Researcher: The target is an ASCH domain-containing protein from Streptomyces: MNSQSLFFHRDYLDAVRSGRKTTTVRFRDPVEMGPVSLVFELDEDVTVPGVVTQVTGKTVAQLSEEDARADGFRDLAELQDRLRYHYPRLTPADAVTIVHFRPAP

The starting binder is a nanobody, numbered sequentially rather than by an antibody scheme: QVQLVESGGGLVQPGGSLRLSCAASRSDLRFSSVGWYRQAPGKERESVASHFVGRDPTYADSVKGRFTISRDNAKNTVYLQMNSLKPEDTAVYYCTTINRFKNEESWGQGTQVTVSS

The predicted pose of the binder on its target:
């Protein structure tokens, strides 16, 4: 069993814990199904145990409104803006991974 | 703002070796995925080696067994050991990092590797 982590900006802690954010869209961040540490960037990093329940591939062009809402955003435009901010060279044809996860009880 | 400075490129004969270094400043590589890309004249940039956070390194098929990516987190430095060099390896080599907390990708300016007799 490989130890793996998903790293998040601090603003997502509440959304993840509440179940509003059940996926994360990743670029060049390999993830496998199974146990995962959900790590949030705070003054002292907060680690929440979790599980990856599904991993699906899409191109950026294939992202949908439903993908955005599961990722914790209001709509696809907000998700797209966030992706452009983090990856200015990302194109619609680039492959991304939709990682489904939840906190472990 | 992360700054990446590559070094160690140069002219080498076929069959030779080079070790590229990439010094990162204002960055903490412990939480970064790192990689090397190369671009030959008239060709698209291609991934050579990647070392994602928490994973084993991966390599392009064309360099497997000849190239090794490594990092020294104490020196905040990424390396690419290149052995058994071929003329086809001639390219500008770029170091890249992605900080996984900030999800920000950074690139160096590149270092030239030329393999010629």
């Amino acid at each position: 069993m490989n130890s793996q982590s998903l790293f998040f900006h601090r603003d997502y802690l509440d959304a993840v814990r509440s179940g509003r954010k059940t996926t994360t869209v990743r670029f060049r961040d390999p993830v496998e199904m199974g146990p995962v540490s959900l790590v949030f960037e705070l003054d002292e990093d907060v680690t929440v145990p979790g599980v990856v329940t599904q991993v699906t591939g899409k191109t950026v062009a294939q992202l949908s409104e439903e993908d955005a809402r599961a990722d914790g955003f209001r709509d696809l435009a907000e998700l797209q803006d966030r992706l452009r901010y983090h990856y200015p060279r990302l194109t619609p044809a680039d492959a991304v991974t939709i990682v489904h996860f939840r906190p472990a009880p | 703002q992360v700054q990446l400075v590559e070094s160690g490129g140069g002219l080498v004969q076929p069959g030779g070796s080079l070790r590229l270094s990439c010094a990162a400043s204002r960055s903490d590589l412990r939480f970064s995925s790192v990689g090397w890309y190369r671009q030959a004249p008239g060709k698209e940039r291609e991934s050579v080696a990647s070392h994602f956070v928490g994973r084993d390194p991966t390599y392009a098929d064309s360099v497997k067994g000849r190239f090794t990516i490594s990092r020294d987190n104490a020196k905040n430095t990424v390396y690419l050991q290149m052995n058994s060099l071929k003329p086809e390896d001639t390219a500008v080599y770029y170091c890249t990092t992605i900080n996984r907390f900030k999800n920000e990708e950074s690139w160096g300016q590149g270092t030239q590797v030329t393999v010629s007799s």

How does it sit?

Modeller: Nothing here has been made or tested, so structures and binding effects alike are predictions. Binder Y37, S50, F52 and I98 surround target R28, while binder F31, V53, R100 and F101 gather around target F7. Binder R55, R100 and K102 form salt bridges with target E32, D29 and E41, respectively.

Researcher: Would changing the binder's F to L at position 52 and E to G at position 105 alter binding? F52 rests against target R28 and P30, and E105 grazes target H86.

Modeller: Yes, predicted binding is far weaker, so the starting design remains the running best. No reliable pose emerges. Leucine may lack the ring's broad packing surface, or glycine may loosen CDR3.

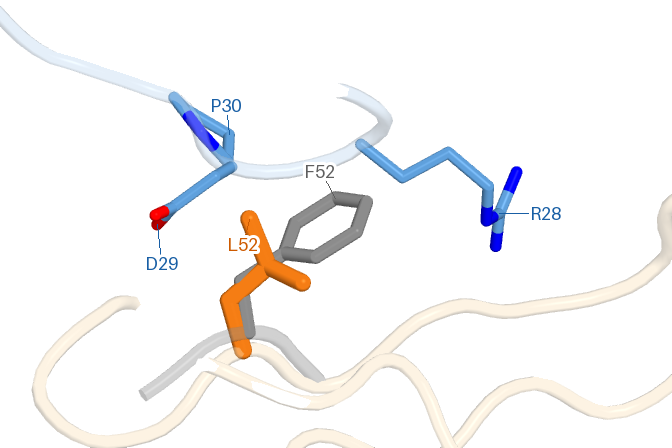
F to L at position 52 is overlaid on the earlier pose, with the old side chain gray, the new one orange and target R28, D29 and P30 blue. In every panel, a dashed line is a polar contact in that particular model; the description keeps to bonds found in a majority of the models.

Researcher: How is the favourability of binding affected by S to T at position 33? This CDR1 serine makes no lasting contact.

Modeller: It rises sharply in the prediction, making this the running best. T33 lies against target R28 and hydrogen-bonds to its backbone. Binder R55, T96 and I98 also gain contacts with target P30, R28 and F27, respectively. The added methyl group probably improves packing and orients the hydroxyl.

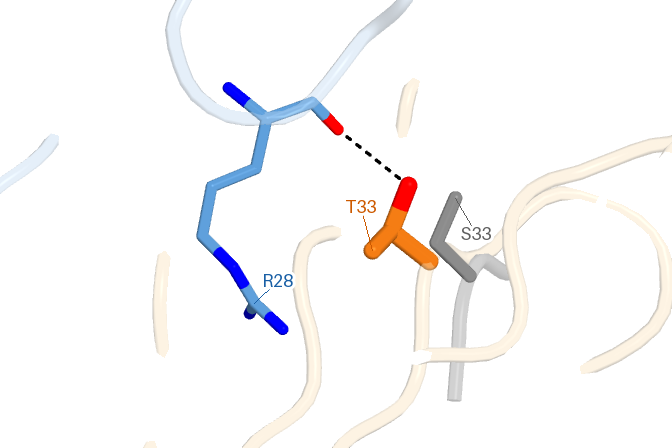
S to T at position 33 is shown with target R28.

Researcher: How does affinity compare after G to F at position 35 and F to V at position 52? G35 only brushes target R28, while F52 leans on target R28 and P30.

Modeller: It is predicted to fall far short of the running best, with no dependable placement. Phenylalanine may crowd the space near target R28, and valine may be too short to replace the ring.

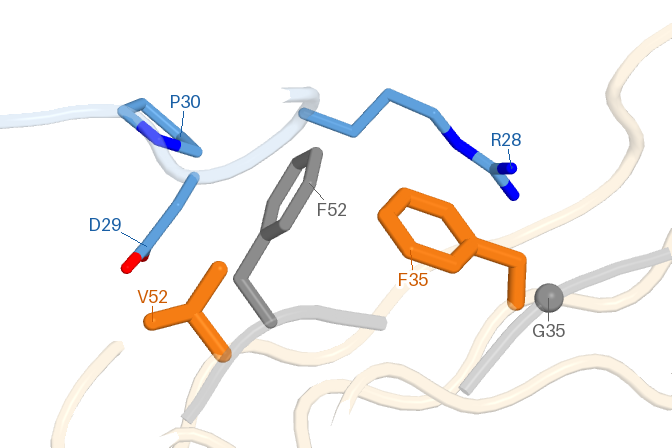
G to F at position 35 and F to V at position 52 appear with target R28, D29 and P30.

Researcher: Would F to Y at position 52 with K to R at position 102 change binding? F52 covers target R28 and P30, and K102 now has just a backbone hydrogen bond to target H86.

Modeller: Yes, modelled binding is stronger, and both mutations are kept. Y52 preserves the ring's packing. R102 keeps the backbone bond and restores the salt bridge to target E41. Arginine's longer reach may help, though neither mutation is assessed alone.

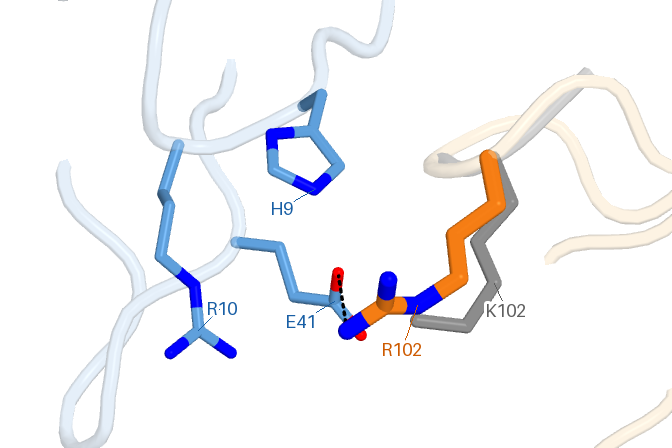
K to R at position 102 is shown with target H9, R10 and E41.

Researcher: What does R to N at position 100 do to favourability? This CDR3 arginine touches target F7, pairs with target D29, and hydrogen-bonds to the target's Y87 and its F27 and R28 backbone.

Modeller: Computed favourability drops steeply, and the mutant is discarded. Its pose is uncertain, but short, neutral asparagine probably cannot span that network or complement the acid.

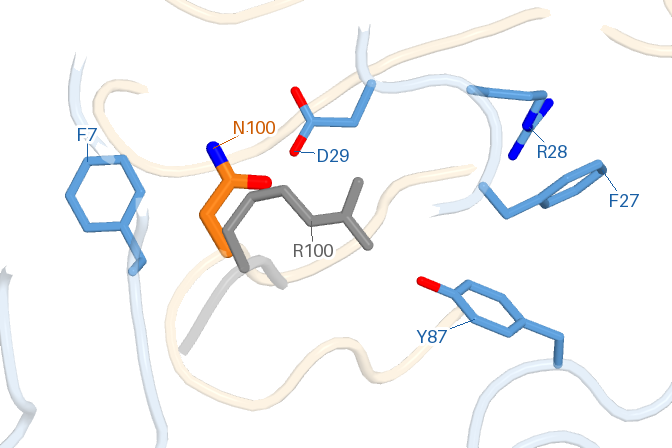
R to N at position 100 appears with target F7, F27, R28, D29 and Y87.

Researcher: How does the mutant with T to I at position 96 and F to N at position 101 compare? T96 hydrogen-bonds to target R28. F101 nestles against target F7, V39, F40 and E41, bonding backbone to backbone with target H9.

Modeller: Its expected affinity is far below the running best's, and its position is unresolved. Losing either the hydroxyl or the hydrophobic ring could be responsible.

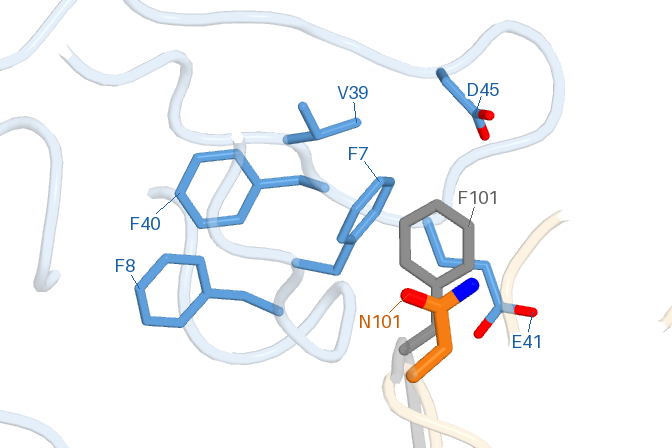
F to N at position 101 is overlaid on the earlier pose beside target F7, V39, F40 and E41.

Researcher: Would F to Q at position 101 with N to L at position 103 make a difference? F101 occupies that same patch, and N103 hydrogen-bonds to target Y87 and, through its backbone, target H86.

Modeller: Yes, predicted binding is much weaker, so neither stays. Q101 touches only target F7. L103 keeps the backbone bond and meets target R26 and H86, but loses target Y87. Binder E105 gains a bond to target R89, yet binder F31 and V53 leave target F7, and binder R55 loses target Q4. The cluster around target F7 seems to loosen.

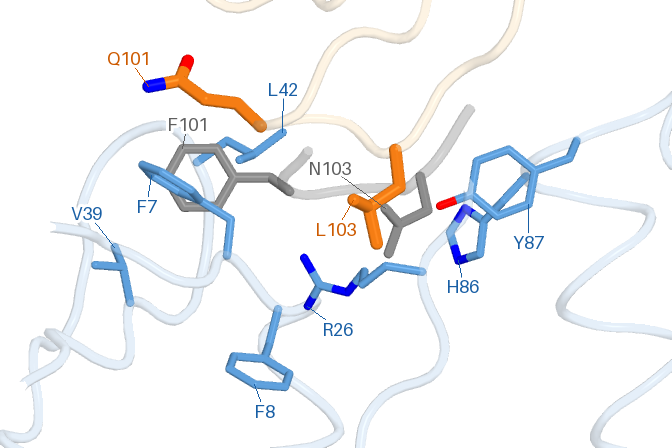
F to Q at position 101 and N to L at position 103 appear with target F7, R26, V39, H86 and Y87.

Researcher: How does favourability respond to I to L at position 98? The isoleucine sits against target F27, R28 and Y87.

Modeller: It goes down greatly in the model, and isoleucine stays. No trustworthy pose shows why. The residues are equal in size, so the location of the branch probably matters.

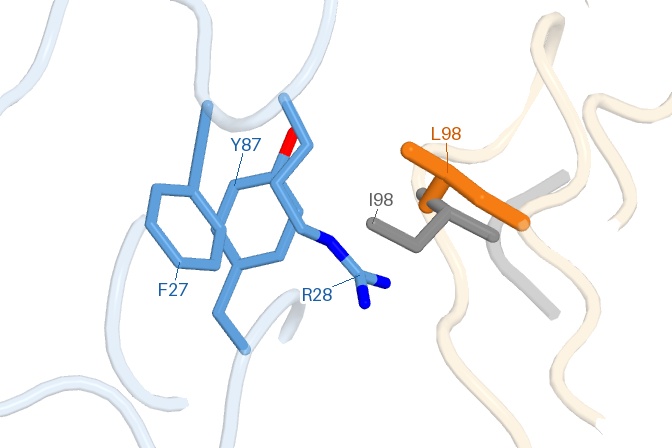
I to L at position 98 is shown with target F27, R28 and Y87.

Researcher: Where does affinity stand with F to L at position 31 and R to K at position 55? F31 touches target F7, while R55 hydrogen-bonds to target Q4 and P30 and pairs with target E32.

Modeller: It is predicted to trail the running best by a wide margin, without a clear pose. Leucine gives up aromatic packing, and lysine has less hydrogen-bonding capacity than arginine; either could matter.

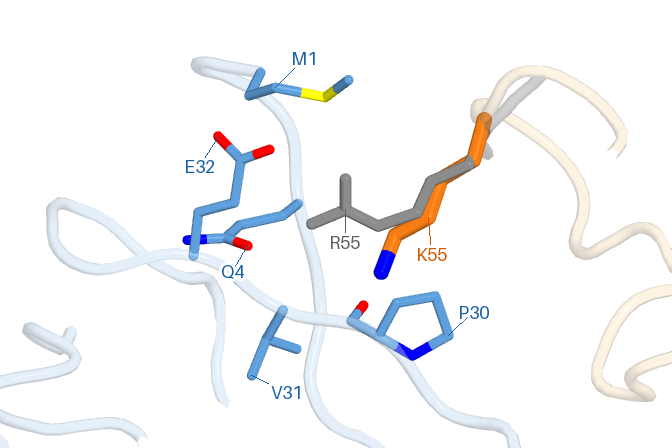
R to K at position 55 is overlaid on the earlier pose beside target Q4, P30 and E32.

Researcher: Would R to E at position 55 and R to N at position 102 alter binding? These arginines pair with target E32 and E41, respectively.

Modeller: Yes, computed binding is far weaker, and both arginines remain. The geometry is unsettled, but neither replacement can form those salt bridges, and glutamate may repel target E32.

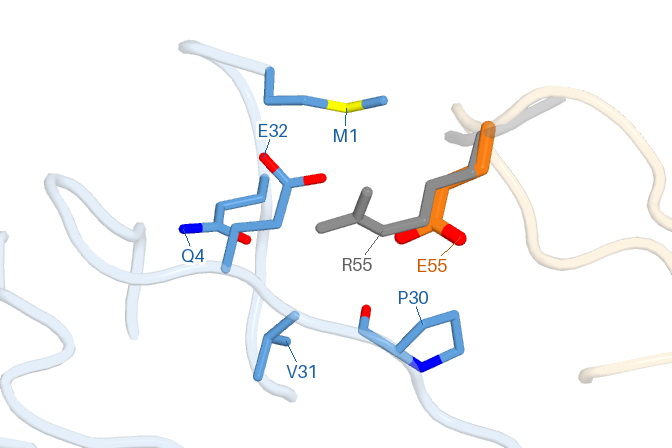
R to E at position 55 is overlaid on the earlier pose beside target Q4, P30 and E32.

Researcher: How is favourability affected by F to Y at both positions 31 and 101? Both rings meet target F7, and F101 also reaches target V39, F40 and E41.

Modeller: It is predicted to fall heavily, so the phenylalanines stay. There is no credible pose to inspect, though burying a hydroxyl without a partner could be costly at either site.

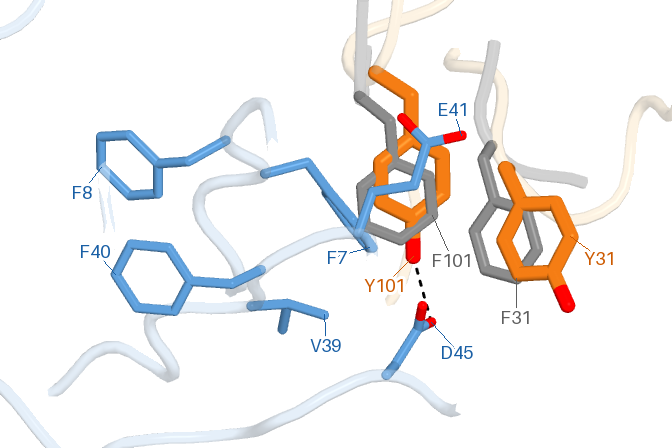
F to Y at positions 31 and 101 appears with target F7, V39, F40 and E41.

Researcher: How does I to V at position 98 compare, where the isoleucine meets target F27, R28 and Y87?

Modeller: Modelled affinity falls far short of the running best, with no firm placement. Valine keeps the branching but is a carbon smaller. Together with the leucine result, this suggests the site needs both isoleucine's shape and its reach.

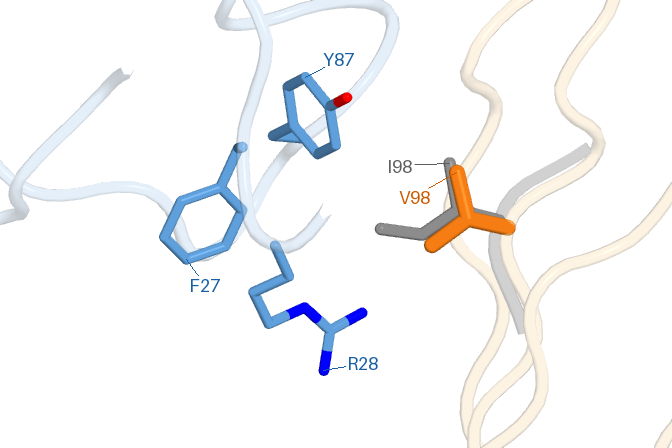
I to V at position 98 is shown with target F27, R28 and Y87.

Researcher: Would T to D at position 33 with Y to F at position 52 change binding? T33 bonds to the backbone of target R28, and Y52 lies over target R28 and P30.

Modeller: Yes, expected binding is much weaker, and neither is kept. The pose is doubtful. Phenylalanine served in earlier designs, so suspicion falls on aspartate, which lacks threonine's methyl and hydroxyl, but its effect is not isolated.

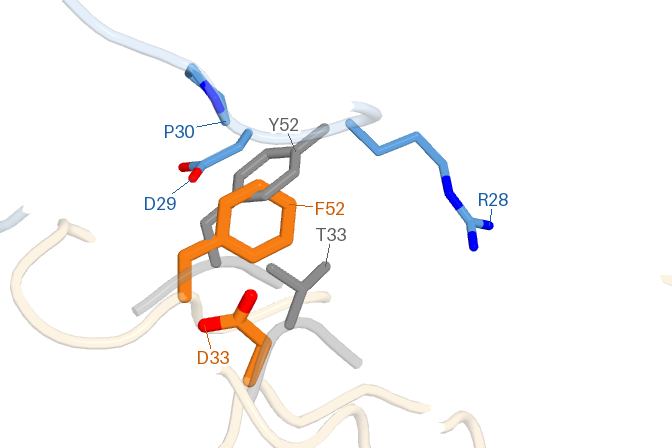
T to D at position 33 and Y to F at position 52 appear with target R28, D29 and P30.

Researcher: What happens to favourability with T to E at position 33 and Y to F at position 52, replacing those same neighbours of target R28?

Modeller: It drops far below the running best in the prediction, again without a usable pose. A nearby target arginine apparently does not ensure that an acid fits, although the ring change may contribute.

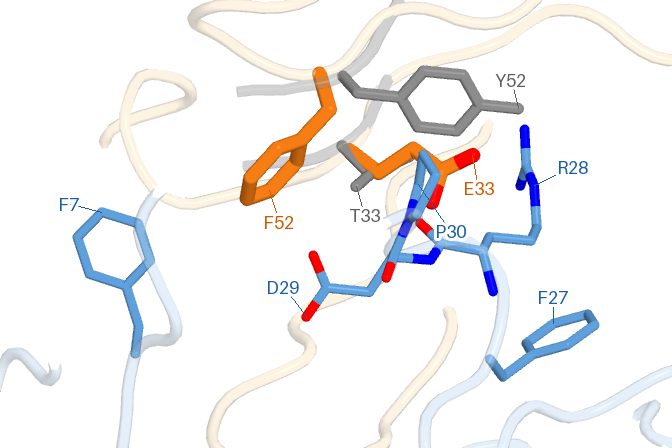
T to E at position 33 and Y to F at position 52 are overlaid on the earlier pose beside target R28, D29 and P30.

Researcher: How does affinity compare with G to N at position 54 and N to Q at position 103? G54 has no stable contact, and N103 bonds to target H86 and Y87.

Modeller: This mutant is predicted to outperform the running best, and replaces it. N54 touches target Q4 and hydrogen-bonds to the backbone of target S5. Q103 keeps target H86, meets target R26, and trades the bond to target Y87 for one to the target's F7 backbone. Binder R55 loses its bond to target P30. Added reach at either position may outweigh the losses.

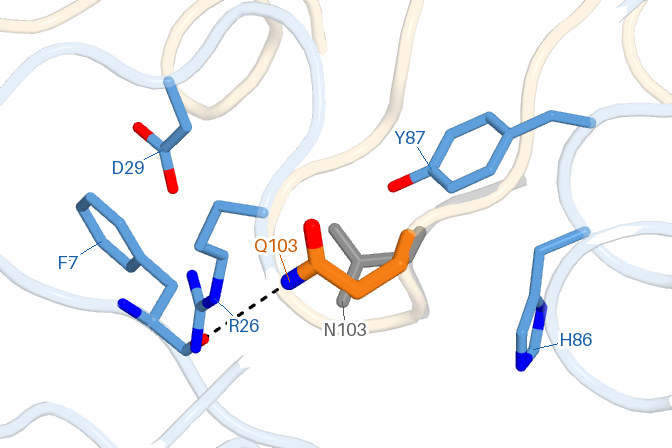
N to Q at position 103 is shown with target F7, R26, H86 and Y87.

Researcher: Would F to P at position 101 and R to D at position 102 affect binding? F101 covers the patch by target F7 and bonds to target H9, while R102 engages target E41 and H86.

Modeller: Yes, predicted binding is far weaker, and the running best stands. No convincing pose appears. Proline removes the ring and the backbone NH, and aspartate may repel target E41; either could disrupt CDR3's fit.

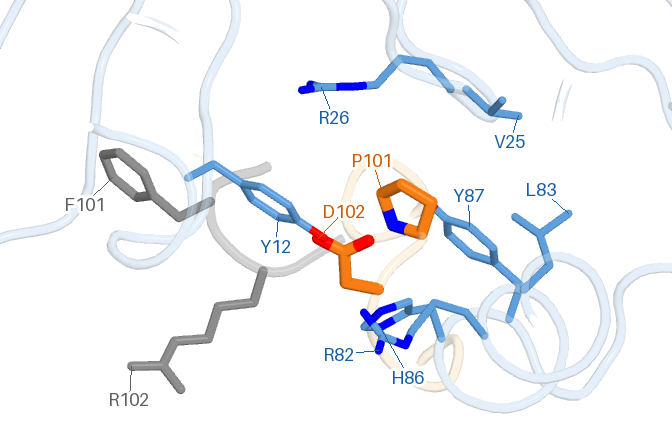
F to P at position 101 and R to D at position 102 are overlaid on the earlier pose beside target R26, H86 and Y87.

Researcher: Which design is best overall?

Modeller: It carries T33, Y52, N54, R102 and Q103, and is predicted to bind far better than the start, with a confidently modelled interface: QVQLVESGGGLVQPGGSLRLSCAASRSDLRFSTVGWYRQAPGKERESVASHYVNRDPTYADSVKGRFTISRDNAKNTVYLQMNSLKPEDTAVYYCTTINRFRQEESWGQGTQVTVSS

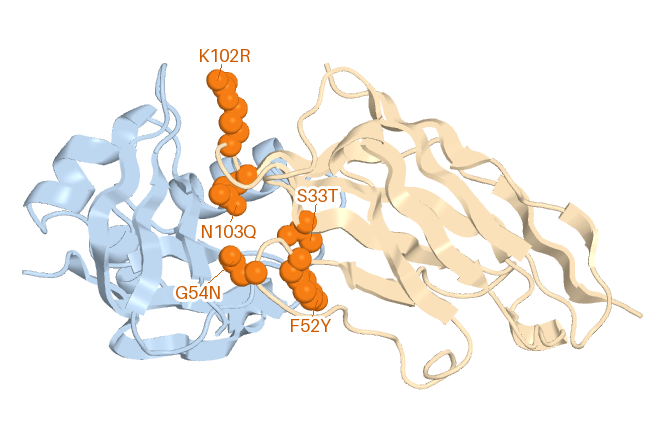
The whole complex shows the target in pale blue, the binder in pale orange and the changed side chains as orange spheres.

Researcher: What does this target want from a binder?

Modeller: The predictions favour a close fit around target R28, from binder threonine at 33, isoleucine at 98 and an aromatic ring at 52. They favour binder arginines at 55, 100 and 102 facing target E32, D29 and E41, phenylalanines at 31 and 101 against target F7, and asparagine at 54 and glutamine at 103 reaching the target's backbone.

The evidence is clearest at binder positions 33, 98 and 100, which are changed alone. Paired mutations argue, less directly, against acids at 33, 55 or 102, bulk at 35, aliphatic residues at 52, and polar residues or proline at 101. Avoid assuming that a similar side chain will do: even leucine or valine at 98 carries a large predicted cost.